Mutations in a minibinder against a DUF7668 domain-containing protein

The target is a DUF7668 domain-containing protein from Amycolatopsis.

Target sequence: MEGRRMEDTAPREVEDLVFQAVSMLVSGDVAGLERWTGGLRMSAAQMRAALDDYDAEFVLPSKPEQMSSTDFYDAAKERPWFRVDTFLRTANGPTDLVLQLDVFQDESGRYTLLVNNIFIP

Starting minibinder: SMTEEEIKEEVIEQFLDLVEALLEAGALSEDFINAVSTFVRIAEPMSLDEIEKSLDQLFDKLLQEPGLSEEQKEEVREVRRRLKEMMQ

Here is the predicted structure of the unmutated complex.
């Protein structure tokens, strides 16, 4: 079975935002990623440290085929609208280092994306 | 005694009062204001623990703002201490 695609409840614009976040992280633009996402859960320094501790040369896949999961949560409580876990990749394939993003949708339908964690599960 | 939601609302209000005062003083960068705007847009569904984590990041950023005087930094540290006590 091909890798699980995002469900119909996770629109293409969210997939594009996730791909952009991976692209910025892989290219080392943690400062830009922090500016874009607000740095509310991880600062640029914390993102950099997580990448450096893993000590690998990450690459961007040719397409966002490696979305690992998407969860939806009620907006009124302690959880984000939904969470995306994606495994970072090297030239040798996926690693066990996960970029975890939280995606919130406001009343206007605008998506806001946060870098929640970078970790080994 | 205050409920968790009442604490959350009071903490956010006091944080935003501080930000407004510093903004009126011309002390804040556009990047910091954008981070605060993002926080405000998404804070409602956050738990108090998530608010605390986000505010810790925002206070760290605020204390790095080049436009703050030493007097303003001391005010920021005092508000940070007060809000942290409220969330404990």
């Amino acid at each position: 079975m091909e890798g699980r695609r995002m469900e119909d409840t996770a629109p293409r614009e969210v997939e594009d935002l996730v791909f952009q976040a991976v692209s910025m992280l892989v290219s080392g633009d943690v400062a830009g990623l922090e500016r874009w996402t607000g740095g509310l859960r991880m600062s640029a320094a914390q993102m950099r440290a997580a990448l450096d501790d893993y000590d690998a040369e990450f690459v961007l896949p040719s397409k966002p085929e490696q979305m690992s999961s998407t969860d939806f949560y009620d907006a009124a409580k302690e959880r984000p609208w939904f969470r995306v876990d994606t495994f970072l990749r090297t030239a040798n394939g996926p690693t066990d280092l996960v970029l975890q993003l939280d995606v919130f949708q406001d009343e206007s339908g605008r998506y806001t994306l946060l870098v929640n964690n970078i970790f080994i599960p | 005694s205050m409920t968790e939601e009442e604490i959350k609302e009071e903490v956010i209000e006091q944080f935003l009062d501080l930000v407004e005062a510093l903004l009126e003083a011309g002390a804040l960068s556009e990047d910091f204001i954008n981070a605060v705007s993002t926080f405000v847009r998404i804070a409602e569904p956050m738990s108090l623990d998530e608010i605390e984590k986000s505010l810790d990041q925002l206070f760290d950023k605020l204390l790095q703002e080049p436009g703050l005087s030493e007097e303003q930094k001391e005010e920021v540290r005092e508000v940070r201490r007060r809000l942290k006590e409220m969330m404990q």

All structures and changes in binding described here are computational predictions rather than experimental observations.

1. E50Q, in the binder's third helix, outperforms the starting sequence in silico and becomes the working design. Glu50 only grazes the target's Arg41, whereas Gln50 also brushes Trp81, Asp102 and Phe104. Removing a negative charge near Asp102 plausibly helps. Other contacts shift too: the binder's Met46 meets the target's Phe104, and its Glu5 forms a salt bridge with the target's Lys77.

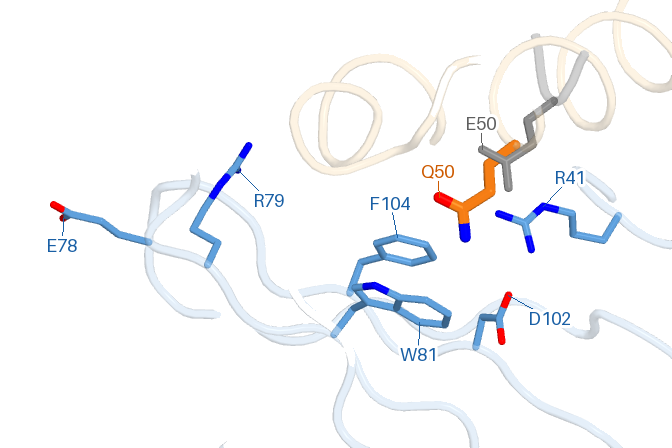
E50Q near target Arg41, Trp81, Asp102 and Phe104, with the old side chain in gray, the new one in orange and target residues in blue. Only one of the repeated predictions is pictured each time, with dashes for its possible hydrogen bonds; the text follows the consensus of the predictions, so the two can differ.

2. R41E, in the second helix, underperforms the working design by a wide margin in silico and is discarded. The binder's Arg41 lies against the target's Asp106, but with glutamate the model cannot place the binder reliably. An acid beside that aspartate may be repelled, although there is no dependable structure to confirm this.

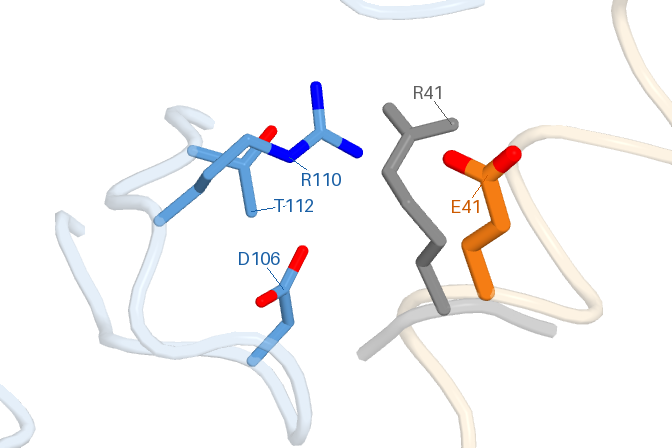
R41E with target Asp106, Arg110 and Thr112.

3. The third-helix mutation K53Q underperforms in silico, so lysine stays. Both side chains rest against the target's Arg41, leaving no obvious local explanation. Elsewhere, the binder loses the salt bridge from its Glu5 to the target's Lys77 and a hydrogen bond from its Ser54 to the backbone of the target's Leu40.

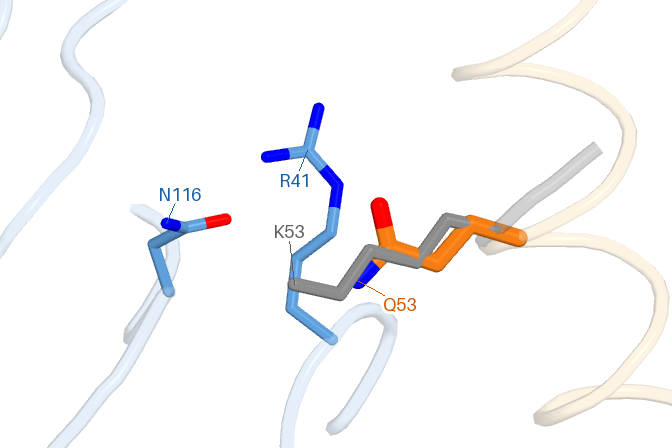
K53Q beside target Arg41 and Asn116.

4. With K61R, further along the same helix, the binder underperforms in silico, and the mutation is dropped. Lys61 forms a salt bridge with the target's Glu34 and lies against Gly39. Arginine gives up both for a hydrogen bond to the backbone of Gly38. The charge is unchanged, so lysine's geometry probably suits this site better.

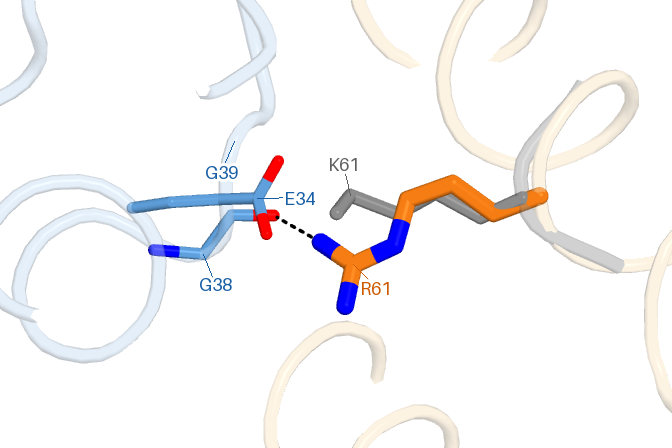
K61R with target Glu34, Gly38 and Gly39.

5. P45Q, at the end of the second helix, outperforms the working design in silico and is carried forward. Like proline, glutamine packs against the target's Phe104, but its amide also hydrogen-bonds to the backbone of Gln105, which a proline side chain cannot do. This bond is a likely source of the gain, which comes despite the loss of the salt bridge between binder Glu5 and target Lys77.

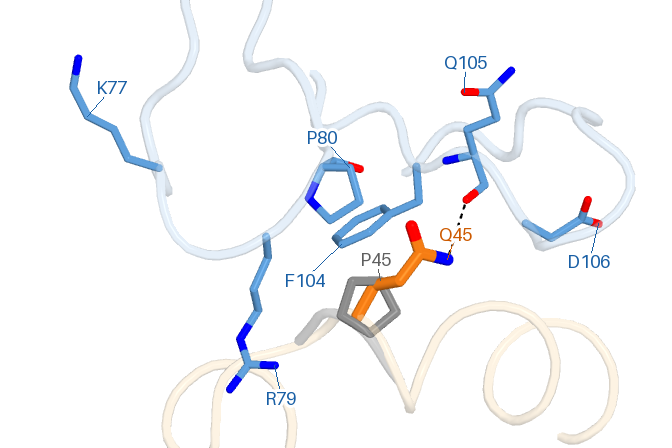
P45Q beside target Phe104, Gln105 and Asp106.

6. Together, D31Y, A35Y, K53E and Q57M underperform heavily in silico, and none is kept. In the second helix, Tyr31 leans more fully on the target's Arg35 than aspartate does, and Tyr35 retains alanine's contact with Gly38 while adding a hydrogen bond to Glu34. In the third, Glu53 stays against the target's Arg41. Met57 touches the target from Leu40 through Ser43 but lacks glutamine's hydrogen bonds to Gln46 and the Arg41 backbone. Those bonds may matter more than the added packing, though this trial cannot apportion the loss.

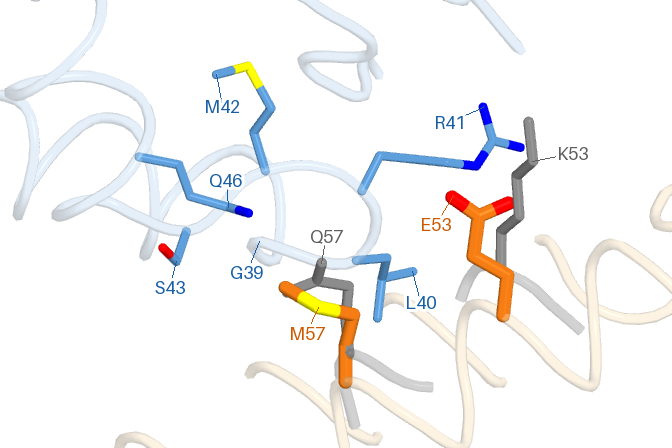
Q57M and K53E with target Leu40, Arg41, Met42, Ser43 and Gln46.

7. K53E alone also underperforms in silico, though less severely, and is set aside. Glutamate might seem a natural partner for the target's Arg41, yet it merely packs there, as lysine does, without forming a salt bridge. Since glutamine also fares worse, lysine's longer hydrocarbon stretch or its charge may be useful, but the contacts do not settle the matter.

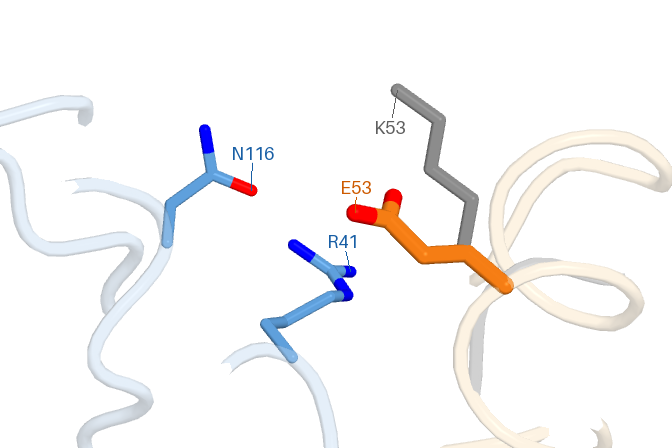
K53E beside target Arg41 and Asn116.

8. The combination of R41E, M46W, S47D and K61H falls far below the working design in silico and is rejected. Glu41 trades arginine's contacts with the target's Asp106 and Thr112 for a salt bridge to Arg79 and a position near the like-charged Glu107. In the binder's loop, Trp46 meets the target's Arg41 and Leu114 instead of Phe104, and Asp47 loses serine's faint contact with Arg79. His61 touches the target's Glu34 without lysine's salt bridge. R41E is costly by itself in trial 2, so it is a likely contributor.

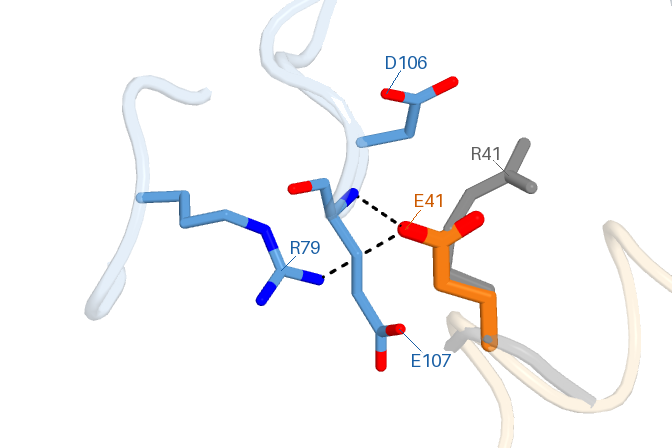
R41E with target Arg79, Asp106 and Glu107, with the old binder laid onto the new pose.

9. A variant carrying E5N, A35M, S47R and S54M underperforms sharply in silico, leaving the working design unchanged. No reliable complex is predicted. Before mutation, Glu5 has no lasting contact, Ala35 sits against the target's Gly38, Ser47 skims Arg79, and Ser54 hydrogen-bonds to the Leu40 backbone. Methionine could crowd the space occupied by either Ala35 or Ser54, and Arg47 could repel the target's Arg79, but these possibilities cannot be separated.

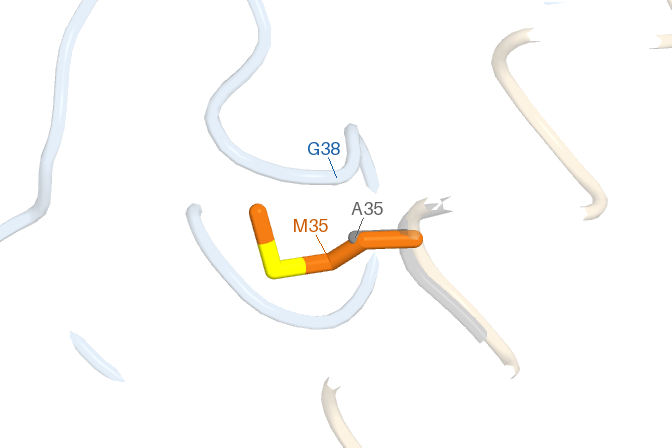
A35M near target Gly38, with the variant laid onto the earlier design's pose.

10. K8Q, in the first helix, performs on a par with the working design in silico and is not adopted. It removes a positive charge near the target's Arg79, and the glutamine only grazes Lys77. The binder's Glu44 also gains a backbone hydrogen bond to that lysine. Any repulsion relieved at this peripheral site appears to matter little.

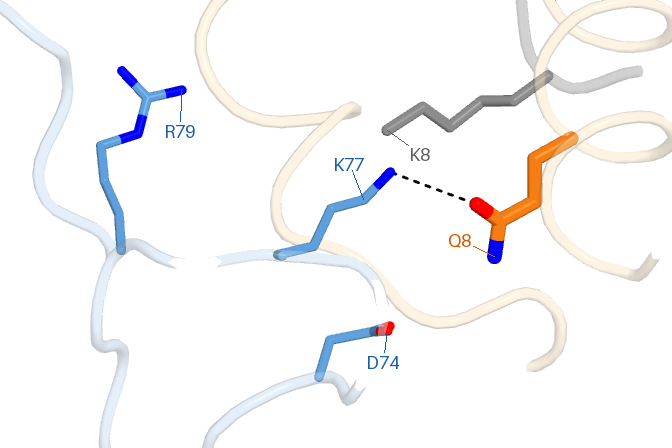
K8Q with target Asp74, Lys77 and Arg79.

11. Although chemically conservative, I42L in the second helix underperforms in silico, and isoleucine is retained. Both residues pack against the target's Phe104, Thr112 and Leu114, so the contacts alone do not explain the loss. Isoleucine branches closer to the backbone, a shape that may fit this largely hydrophobic strand surface more snugly.

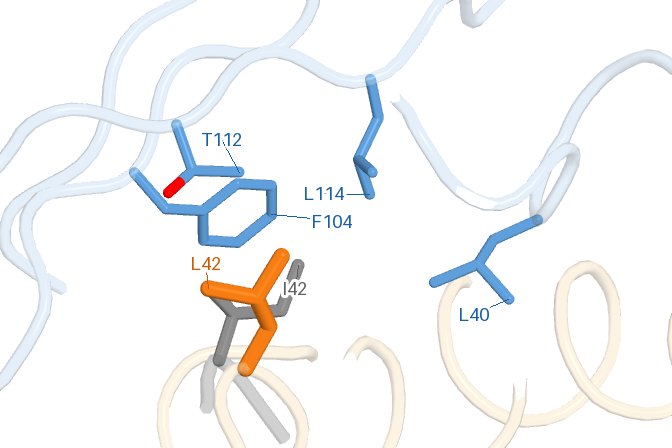
I42L among target Leu40, Phe104, Thr112 and Leu114.

12. Q50Y outperforms the working design in silico and takes its place. Where glutamine only brushes the target's Trp81, Asp102 and Phe104, tyrosine packs against Arg41, Asp102, Phe104 and Leu114. It also hydrogen-bonds to Asp102 and makes a backbone hydrogen bond with the target's Arg41, although the bond from the binder's Ser54 is lost. A ring for the nonpolar surface and a hydroxyl for the acid seem well matched to this mixed site.

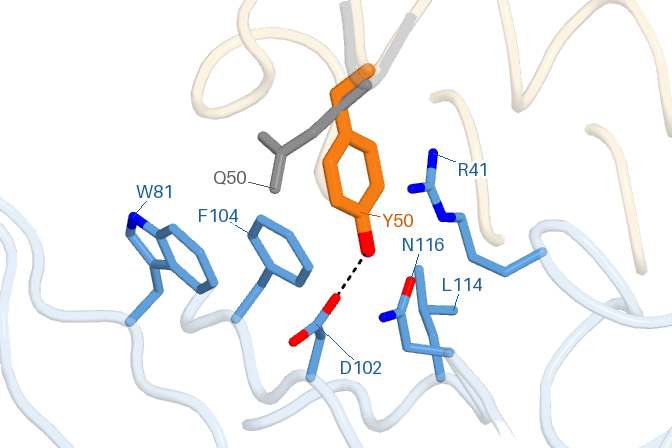
Q50Y with target Arg41, Trp81, Asp102, Phe104 and Leu114.

13. E44D, in the second helix, makes no appreciable difference in silico, so glutamate remains. Either acid forms a salt bridge with the target's Arg79 while lying near the like-charged Glu107. Aspartate adds a backbone hydrogen bond to Lys77 without evident benefit. Side-chain length seems unimportant here, at least between these two acids.

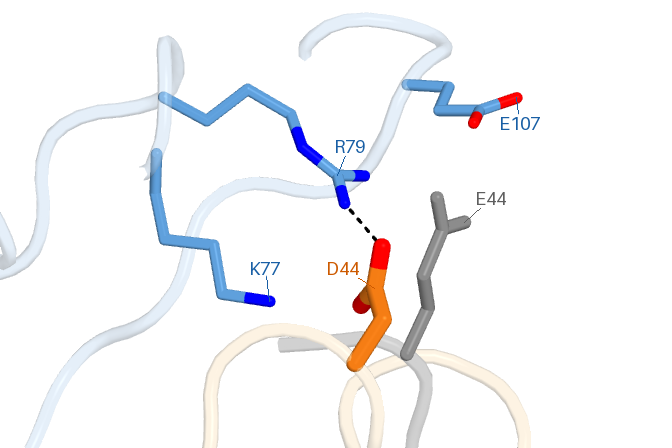
E44D with target Lys77, Arg79 and Glu107.

14. The first-helix mutation L23D matches the working design in silico and is not taken up. Neither leucine nor aspartate makes lasting contact with the target, which probably explains why so large a chemical change has so little effect. The binder's Arg41 is no longer close to the target's Arg110, with no apparent gain.

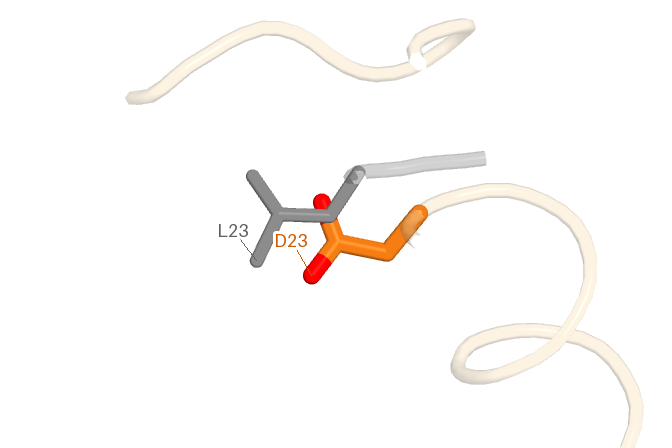
L23D, with no target residue close enough to be drawn.

15. S37G is likewise neutral in silico, and serine stays. The position belongs to the second helix, but neither residue consistently touches the target. Glycine generally destabilizes helices, yet no such cost shows in this comparison.

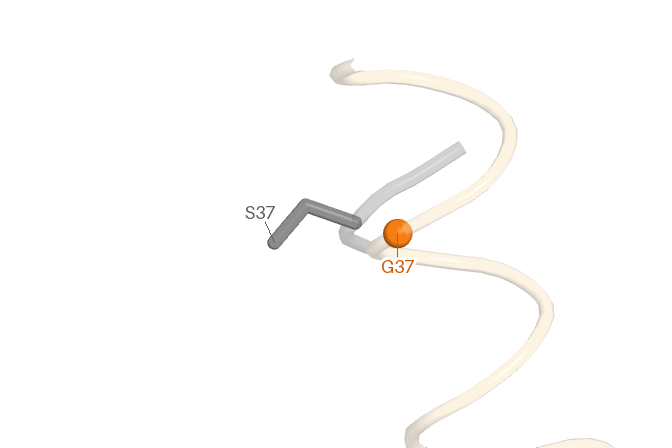
S37G, with no target residue near enough to be shown.

16. With M46T, in the loop between the second and third helices, performance holds level in silico, and methionine is kept. Met46 now only skims the target's Leu40, Phe104 and Leu114, while threonine packs against Phe104. The binder's Ser54 regains its hydrogen bond to the target's Leu40 backbone, but its Glu44 loses the salt bridge to Arg79. These small changes may offset one another.

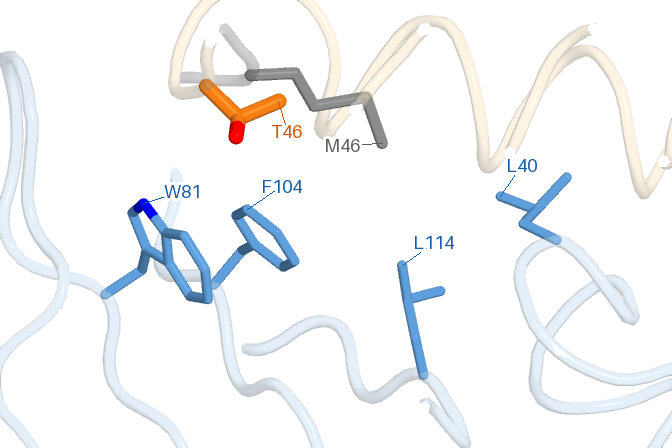
M46T with target Leu40, Trp81, Phe104 and Leu114.

17. E4D, T38I, S47G and S54V jointly outperform the working design in silico, and all four are carried forward. Ile38 keeps threonine's contact with the target's Leu40 and extends to Thr37, while Val54 packs against Leu40, which serine only grazes. Position 4 remains out of contact, and Gly47 lightly touches the target's Asp74. The binder's Tyr50 and Gln57 lose their backbone-mediated hydrogen bonds with the target's Arg41. Better hydrophobic enclosure of Leu40 is a plausible explanation, though no mutation is tested alone.

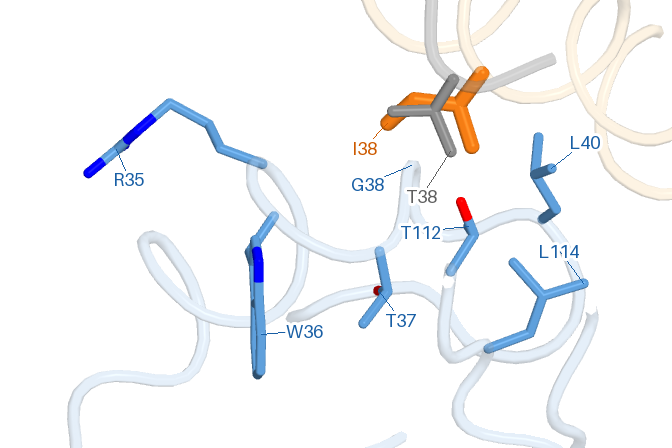
T38I with target Thr37, Gly38, Leu40, Thr112 and Leu114.

18. Combining Q45E, Y50G, Q57M and L58K makes the binder underperform markedly in silico, and the set is discarded. The model finds no dependable bound arrangement. Glu45 lacks the amide that can donate a hydrogen bond to the target's Gln105 backbone, and Gly50 removes the ring packed against Trp81 and Phe104. Met57 cannot replace glutamine's bond to the target's Gln46, and Lys58 puts a charge where leucine meets Leu40. Any of these could contribute.

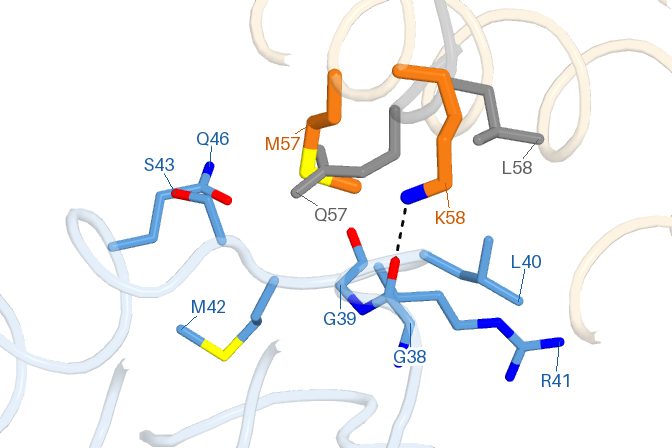
Q57M and L58K with target Leu40, Arg41 and Gln46.

The best design overall is that of trial 17, which carries E4D, T38I, P45Q, S47G, E50Y and S54V relative to the start. It far outperforms the starting binder in silico, and its interface is predicted with confidence.

Final sequence: SMTDEEIKEEVIEQFLDLVEALLEAGALSEDFINAVSIFVRIAEQMGLDYIEKVLDQLFDKLLQEPGLSEEQKEEVREVRRRLKEMMQ

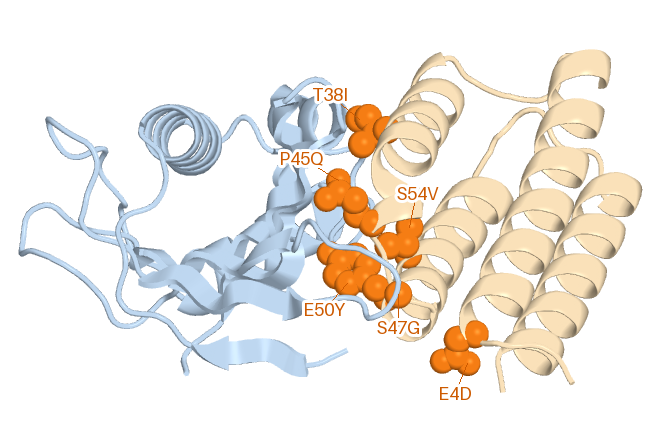
The final complex, with the target in pale blue, the binder in pale orange and side chains that differ from the start as orange spheres.

The predictions favor a binder that covers two nonpolar areas of this target. Around the target's Leu40, the binder places Ile38, Phe39, Val54 and Leu58, although their individual contributions are untested. On the strand surface containing the target's Phe104 and Leu114, isoleucine is preferred to leucine at binder position 42, and tyrosine is the best residue tried at position 50, where it also hydrogen-bonds to the target's Asp102.

Around these areas, the predictions favor particular polar side chains on the binder: Arg41 by the target's Thr112, Gln45 bonded to the Gln105 backbone, Lys53 against the target's Arg41, and Lys61 paired with Glu34. Binder Gln57, bonded to the target's Gln46, and the small Ala35, against Gly38, are prudent to keep, though they are changed only in combinations. The mutations tried at binder positions 8, 23, 37, 44 and 46 are tolerated without gain. The predictions argue most strongly against glutamate at position 41, and also against glutamine or glutamate at 53 and arginine at 61.